Swaps in a nanobody against a Pontibacter sorting-domain protein

The nanobody covers a patch of beta strands and adjoining loops, where small and hydrophobic side chains lie among polar and charged ones. This surface belongs to a T9SS type A sorting domain-containing protein from Pontibacter, and the sequence used may be just one domain of it.

Target sequence: MECYLAESVTGLPDAITLRAFPSPFDNYLQVQVTSNEEQGSVIVLYNAQGRIIRSQANTLKRGINTISLTELDLASGIYFLKVTTADQQQVLKLVSE

Starting nanobody, 118 residues: QVQLQESGGGLVQPGGSLRLSCAASGSVFRITMMGWYRQVPGKERELVATITRAGFEVFADSARGRFTISRGNAKNTVYLQMNNLKPEDTAVYYCWSFYKGPKYKLTWGQGTQVTVSS

Here is the predicted structure of the unmutated complex.
Amino acid sequence: MECYLAESVTGLPDAITLRAFPSPFDNYLQVQVTSNEEQGSVIVLYNAQGRIIRSQANTLKRGINTISLTELDLASGIYFLKVTTADQQQVLKLVSE
Amino acid sequence: QVQLQESGGGLVQPGGSLRLSCAASGSVFRITMMGWYRQVPGKERELVATITRAGFEVFADSARGRFTISRGNAKNTVYLQMNNLKPEDTAVYYCWSFYKGPKYKLTWGQGTQVTVSS
């Protein structure tokens, strides 16, 4: 269960959940954001030093939203995927090979 | 509908500062996040800064530490304070917003030119 940020949503149900695959990844990453409502979002992929690799604004529909990140060609290491909405953020730790 | 109007762009020397403003009008109470992106001609747009209704902020790596984003008291204006400007910050800066109407919409402004050169 990918519940890293469940405790960070104090007293509120999770409005979004975040998954990504494959894990580990290399030049391609599929991001699934499940949202309980239609809403705007900003999705950011960071490296371990906090440098932004990709960022984009997206409209999320209610239900499962699939977003593909391609042509990544990144060094092996730890990365972080952050999704920010009006009222929430979710972060997922990822590994690239 | 929401309309966005940018202002505050201009010509500045390296190391200088500018403050961009974006005023929203129309159904502004439905705005859930606002921000800025920029575009150099011939290149894709890049995210500069975002602020959400709850106050979460997102910055591009190139902007982090030098730029700040804030909202006005009525929450229908967003400001981008740009400090220690560099020639690579030269671009057209566009305000954008996500707005919740009958359908959730992304709205863009017309842009304001920022030029950093000696």

All structures and binding effects here come from computation, not measurement. Residues are numbered sequentially along each chain, without an antibody numbering scheme. Every swap is in the binder, and each variant is built on and compared with the reference, the best design up to that point.

1. Is p.Phe59Leu + p.Tyr104Asp expected to enhance or reduce affinity? Neither, so the reference stays. In the binder's CDR3, Tyr104 lies against the target's Glu38, Gln39 and Gly40 and makes a backbone hydrogen bond to Glu38. Aspartate gives this up and brings a negative charge near that glutamate. CDR2 position 59 only grazes the target's Ile52 with either side chain. The contacts do not explain why the unfavorable charge costs so little.

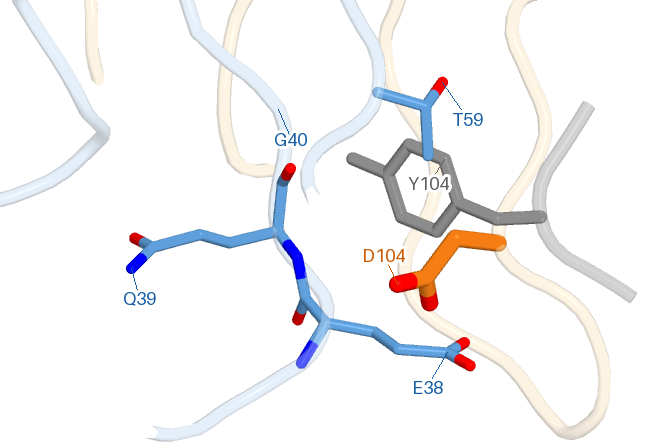
The p.Tyr104Asp swap beside target Glu38, Gln39, Gly40 and Thr59, with the old side chain gray, the new one orange and target residues blue. In every panel, a dashed line is a polar contact in that particular model; the text counts only contacts that most of the models share.

2. How would p.Met33Gln + p.Trp96Asp change the interaction with the target? It is predicted to weaken it. In the reference, Met33 of CDR1 rests on the target's Gly40, Ser41 and Thr85, while Trp96 of CDR3 covers the target's Val42. The variant cannot be placed reliably. Replacing hydrophobic side chains with polar ones probably makes this patch harder to bury, though either swap could be responsible.

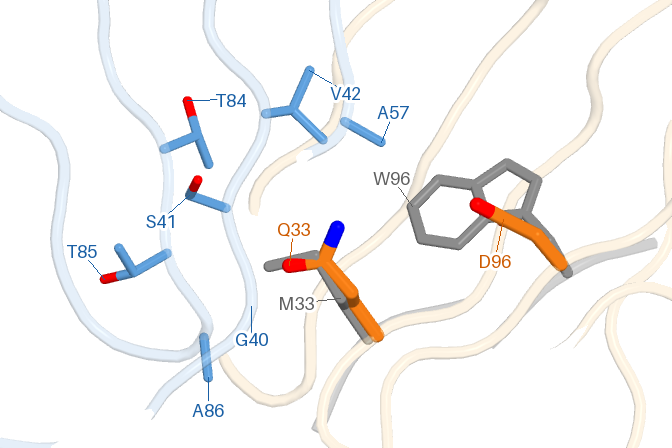
The p.Met33Gln + p.Trp96Asp swaps near target Gly40, Ser41, Val42 and Thr85.

3. Would the binder bind better or worse after p.Phe56Leu? Better, by prediction, and this becomes the reference. CDR2 position 56 meets the target's Thr84, Asp87, Gln88 and Gln89 both before and after. Elsewhere, binder Met33 leaves target Gly40, binder Thr50 leaves Val42, and binder Arg64 loses its hydrogen bond to Gly50. The contacts alone therefore do not account for the gain, but leucine may fit this turn more comfortably than a rigid ring.

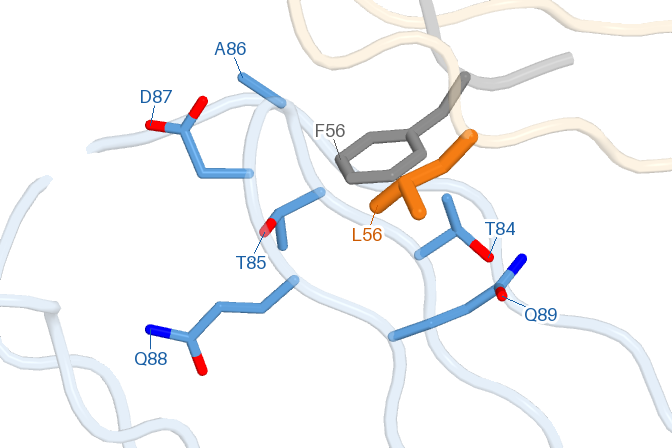
The p.Phe56Leu swap against the target stretch from Thr84 to Gln89.

4. Would the p.Phe98Asp variant be preferred over the reference for engaging the target? No, the reference is predicted to bind better. The binder's Phe98, in CDR3, lies across the target's Gly40, Ala57 and Asn58, and with aspartate no dependable binding arrangement emerges. Glycine and alanine leave room for a large nonpolar partner, while offering no positive charge to compensate a buried carboxylate. That is a likely reason for the loss.

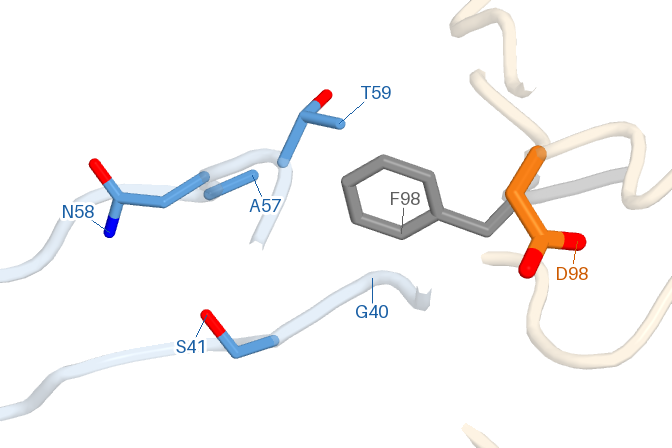
The p.Phe98Asp swap near target Gly40, Ala57 and Asn58.

5. Should p.Leu56Phe + p.Lys103Arg raise or lower affinity? It is expected to lower it. The restored phenylalanine keeps the target's Asp87, Gln88 and Gln89 but misses Thr84. In CDR3, arginine forms a salt bridge with the target's Glu38, which Lys103 only brushed. The result agrees with the earlier preference for leucine at 56, and the new bridge is not enough to put the pair ahead.

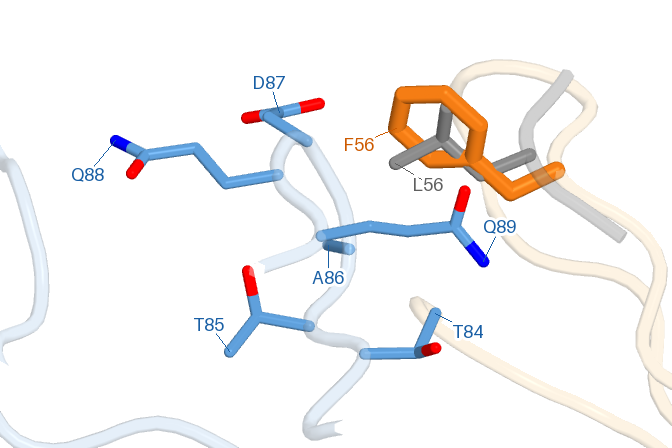
The p.Leu56Phe swap beside target Thr84, Asp87, Gln88 and Gln89.

6. What would p.Lys100Met + p.Leu106Asn do to the interaction? It would weaken it greatly, according to the prediction, and the variant's position on the target is uncertain. Both swaps are in CDR3, where Lys100 has no lasting target contact and Leu106 just reaches the target's Ala57. Such light contacts do not explain so large a drop. An altered loop shape is one possibility.

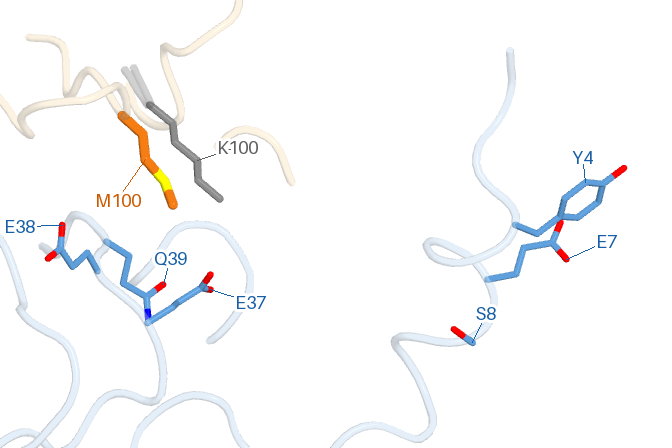
The p.Lys100Met swap with nearby target Glu37, Glu38 and Gln39.

7. Would binding be better or worse with p.Leu56Met + p.Phe59Asn? Neither, it should be similar in the model, and the reference stands. Methionine still lies along the target's Asp87, Gln88 and Gln89, though it loses Thr84. The binder's Phe59 skims the target's Tyr46 and Ile52, and asparagine skims only Tyr46. Position 59 seems peripheral, and a flexible hydrophobic chain seems acceptable at 56.

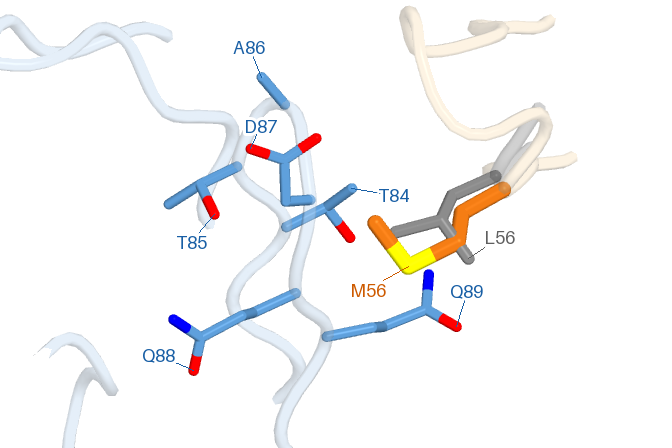
The p.Leu56Met swap alongside target residues Thr84 through Gln89.

8. Would p.Glu57Thr + p.Val58Ile be preferred over the reference? Yes, it is predicted to bind better, and both CDR2 swaps are carried forward. Binder position 57 hydrogen-bonds to the target's Gln89 through its backbone with either side chain. Binder Val58 rests on the target's Thr84, whereas the longer isoleucine also reaches Val42 and Val44. Fuller coverage of these hydrophobic strand residues is a plausible source of the gain, although neither swap is tested alone.

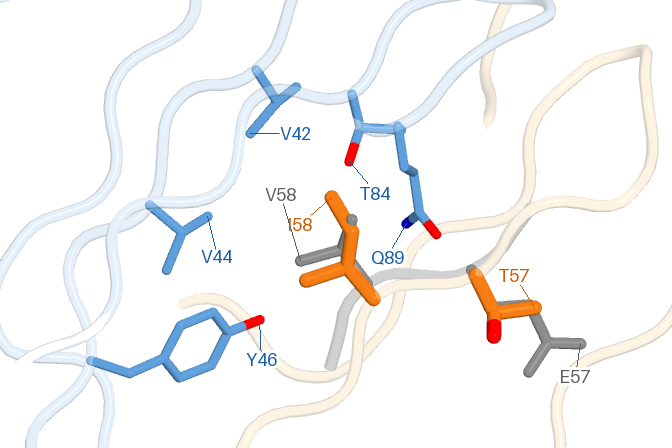
The p.Glu57Thr + p.Val58Ile swaps facing target Val42, Val44, Thr84 and Gln89.

9. Is p.Arg53Asn + p.Leu56Met likely to enhance or reduce affinity? It is expected to do neither, and the swaps are not kept. Arg53 in CDR2 leans on the target's Ala86 and forms a salt bridge with Asp87, while asparagine only brushes Ala86. Methionine again loses the target's Thr84. Binder Thr57 also gives up its bond to Gln89, and binder Phe98 gains target Thr59. The salt bridge appears dispensable here, perhaps because water competes for both charges.

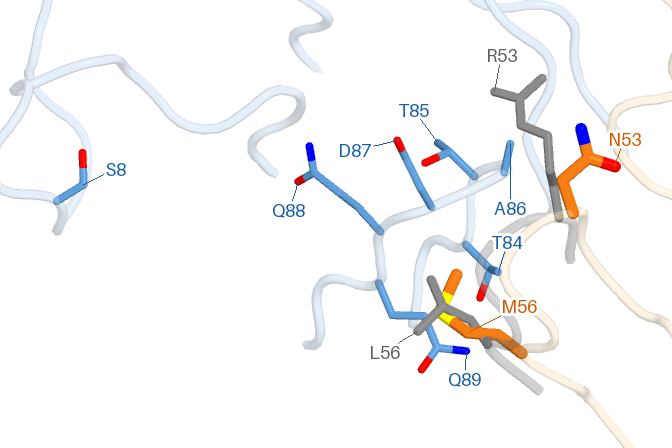
The p.Arg53Asn + p.Leu56Met swaps around target Ala86, Asp87, Gln88 and Gln89.

10. How would p.Leu56Thr affect the interaction? It is predicted to weaken it. Leucine spans the target's Thr84, Asp87, Gln88 and Gln89, but the shorter, polar threonine makes only glancing contact with Thr84 and Gln89. The binder's Ala54 and Thr57 also lose their backbone hydrogen bonds to target Ala86 and Gln89, and small gains elsewhere do not make up for this. Position 56 probably needs enough nonpolar bulk to seat CDR2.

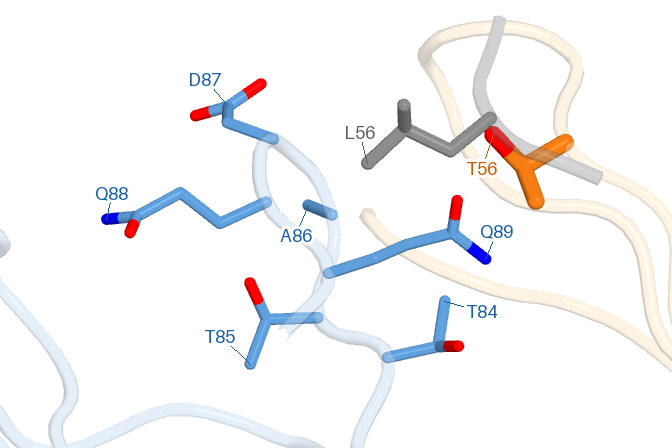
The p.Leu56Thr swap next to target Thr84, Asp87, Gln88 and Gln89.

11. Would the binder bind better or worse after p.Ile58Gln + p.Tyr104Gln? Worse, the computation suggests. Glutamine at 58 only loosely contacts the target's Val42, Val44 and Thr84, where isoleucine sat snugly, and it grazes Lys82 and Gln89. Gln104 keeps tyrosine's contact with target Glu38, Gln39 and Gly40 and makes backbone hydrogen bonds to Glu38 and Thr59. The lost hydrophobic fit at 58 is the likelier cause.

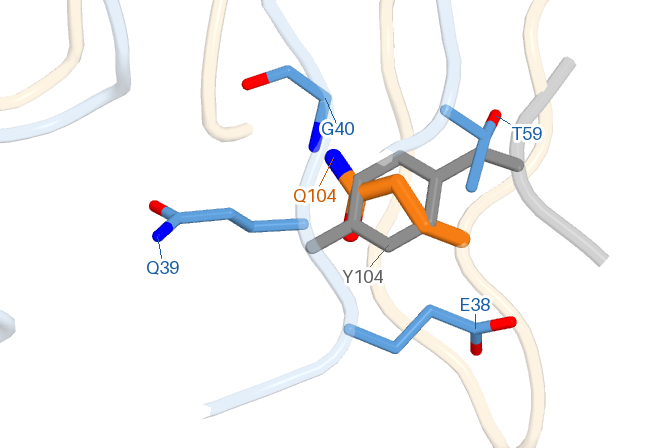
The p.Tyr104Gln swap beside target Glu38, Gln39, Gly40 and Thr59.

12. Would p.Thr57Asn + p.Phe98Asp be favored for engaging the target? No, the reference is predicted to bind far better, and the variant has no trustworthy placement. The binder's Thr57 holds target Gln89 through its backbone, as asparagine could in principle do. Aspartate at 98 removes the ring covering the target's Gly40, Ala57 and Asn58. That swap was already unfavorable alone, so it probably explains at least part of the drop.

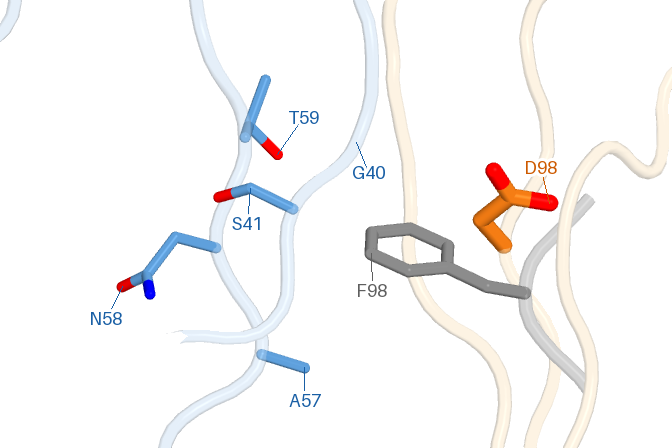
The p.Phe98Asp swap facing target Gly40, Ser41, Ala57 and Asn58.

13. Is p.Arg30Gly + p.Leu56Ile expected to help or hurt affinity? Neither, so the reference is unchanged. CDR1 position 30 has no persistent target contact as arginine or glycine. Isoleucine keeps the target's Thr84, Asp87 and Gln88 but not Gln89, which also loses its hydrogen bond with binder Thr57. Another aliphatic side chain of leucine's size appears to serve at 56.

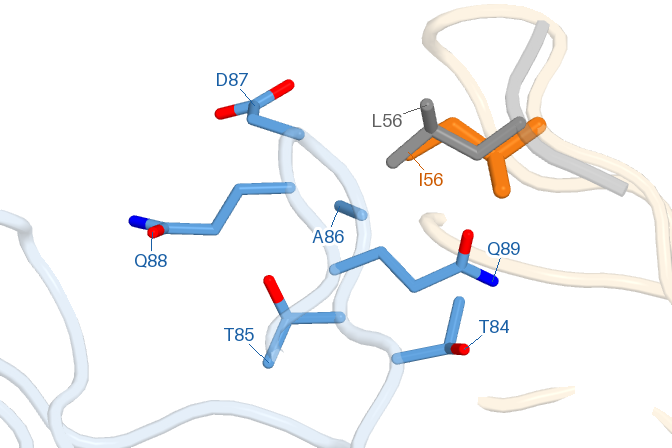
The p.Leu56Ile swap against target Thr84, Asp87, Gln88 and Gln89.

14. How would p.Phe98Leu + p.Tyr104Asp alter the interaction? The prediction is that it would weaken it. Leucine keeps the target's Gly40 and picks up Ser41, but leaves Ala57 and Asn58. Asp104 has no stable contact, whereas tyrosine lay along target Glu38, Gln39, Gly40 and Thr59. Binder Lys100 gains a salt bridge to target Glu37, yet CDR3 covers less of the surface. Asp104 was tolerated in variant 1, which casts suspicion on Leu98 or on the combination.

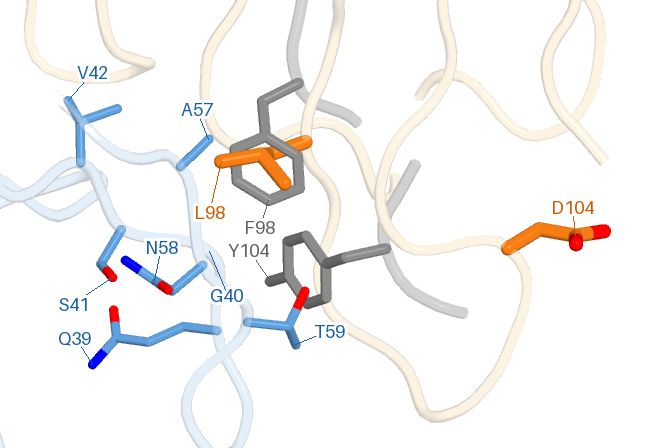
The p.Phe98Leu + p.Tyr104Asp swaps near target Gln39, Gly40, Ser41, Ala57 and Thr59.

15. Would binding improve or suffer with p.Ile58Met + p.Lys100Arg? It is predicted to suffer badly, and the variant cannot be positioned with any certainty. In this reference, binder Ile58 sits on the target's Val42, Val44 and Thr84, and Lys100 forms a salt bridge with target Glu38. The swaps preserve hydrophobicity and positive charge respectively, so side-chain shape may matter, but which swap is responsible is unresolved.

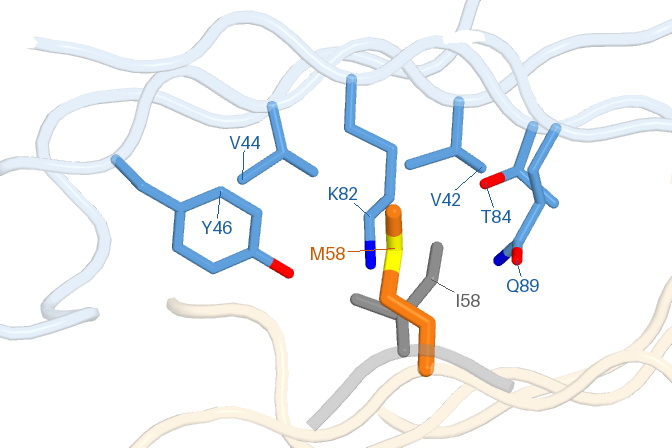
The p.Ile58Met swap over target Val42, Val44 and Thr84.

16. Would the p.Thr52Leu + p.Leu106Val variant be preferred over the reference? No, its predicted binding is far worse, with no reliable arrangement on the target. The binder's Thr52, in CDR2, nestles against the target's Ala86 and hydrogen-bonds to its backbone. Leucine is bulkier and has no hydroxyl for such a bond. Since Leu106 makes only slight contact with target Ala57, position 52 is the more likely cause.

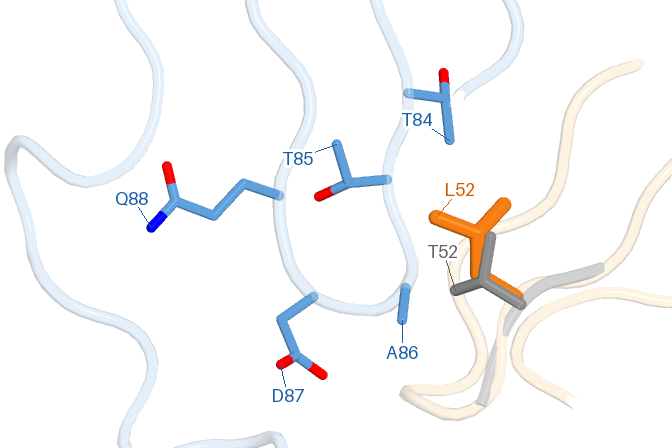
The p.Thr52Leu swap, with the variant overlaid on the earlier design's pose, near target Thr85, Ala86 and Asp87.

17. Is p.Thr52Tyr + p.Phe98Leu expected to be affinity-enhancing or affinity-reducing? It is expected to be strongly reducing, and the variant's placement is again unclear. Tyrosine has a hydroxyl, but on a long ring that probably cannot fit where threonine meets the target's Ala86. Leucine replaces the ring lying over target Gly40, Ala57 and Asn58. Either swap, or both, could contribute.

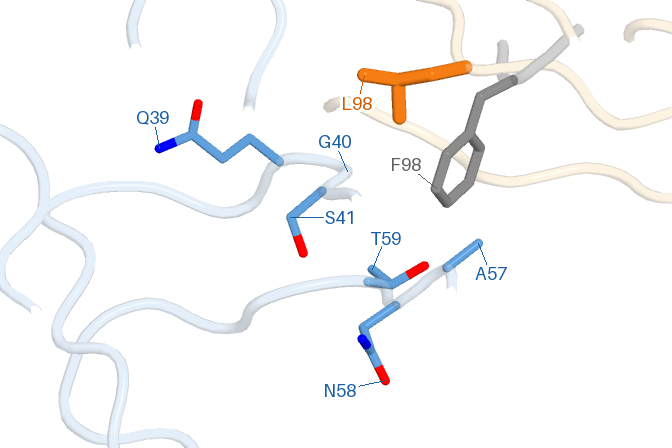
The p.Phe98Leu swap beside target Gly40, Ser41, Ala57 and Asn58.

18. How would p.Phe98Met + p.Leu106Glu change the interaction with the target? It is predicted to strengthen it, and this becomes the reference. Methionine retains the target's Gly40 and Ala57 while letting go of Asn58. Glu106 settles against target Ala57, which leucine only skimmed, and no salt bridge is involved. A flexible nonpolar chain at 98 and a longer reach at 106 may suit this shallow surface, but their effects cannot be separated.

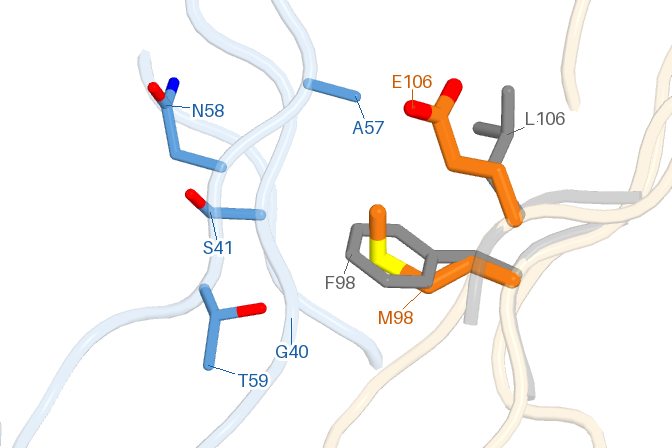
The p.Phe98Met + p.Leu106Glu swaps near target Gly40, Ala57 and Asn58.

The best design overall is variant 18, which carries p.Phe56Leu + p.Glu57Thr + p.Val58Ile + p.Phe98Met + p.Leu106Glu. It is predicted to bind far better than the starting nanobody, with moderate confidence in the modelled interface.

Final sequence: QVQLQESGGGLVQPGGSLRLSCAASGSVFRITMMGWYRQVPGKERELVATITRAGLTIFADSARGRFTISRGNAKNTVYLQMNNLKPEDTAVYYCWSMYKGPKYKETWGQGTQVTVSS

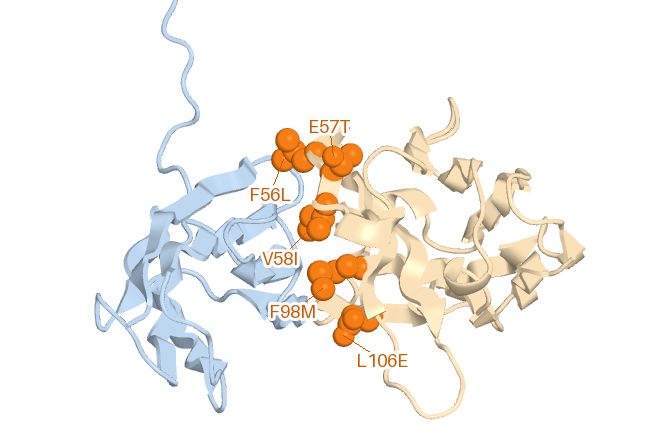
The whole final complex, with the target pale blue, the binder pale orange and side chains that differ from the start as orange spheres.

What does this target want from a binder? The predictions favor a closely fitted CDR2 along the target's Thr84 to Gln89. Small, hydroxyl-bearing Thr52 suits target Ala86, supported by backbone hydrogen bonds from binder Ala54 and Thr57. Position 56 favors a medium aliphatic side chain, with leucine ahead of phenylalanine and threonine, and methionine or isoleucine comparable in paired swaps. Isoleucine at 58 suits the target's Val42, Val44 and Thr84.

The predictions also favor nonpolar cover around the target's Gly40, Ser41, Val42 and Ala57, supplied by binder Met33, Trp96 and methionine or phenylalanine at 98. Glu106 accompanies Met98 in the best design. Binder positions 30, 53 and 59 look more forgiving, as does 104 in one pairing, and a new salt bridge is no guarantee of improvement.

The clearest swaps to avoid are aspartate at 98 and threonine at 56, each unfavorable on its own. With less certainty, because they come in pairs, the predictions also disfavor bulky residues at 52, glutamine or methionine at 58, leucine at 98, replacement of Lys100, and polar residues at 33 and 96 together.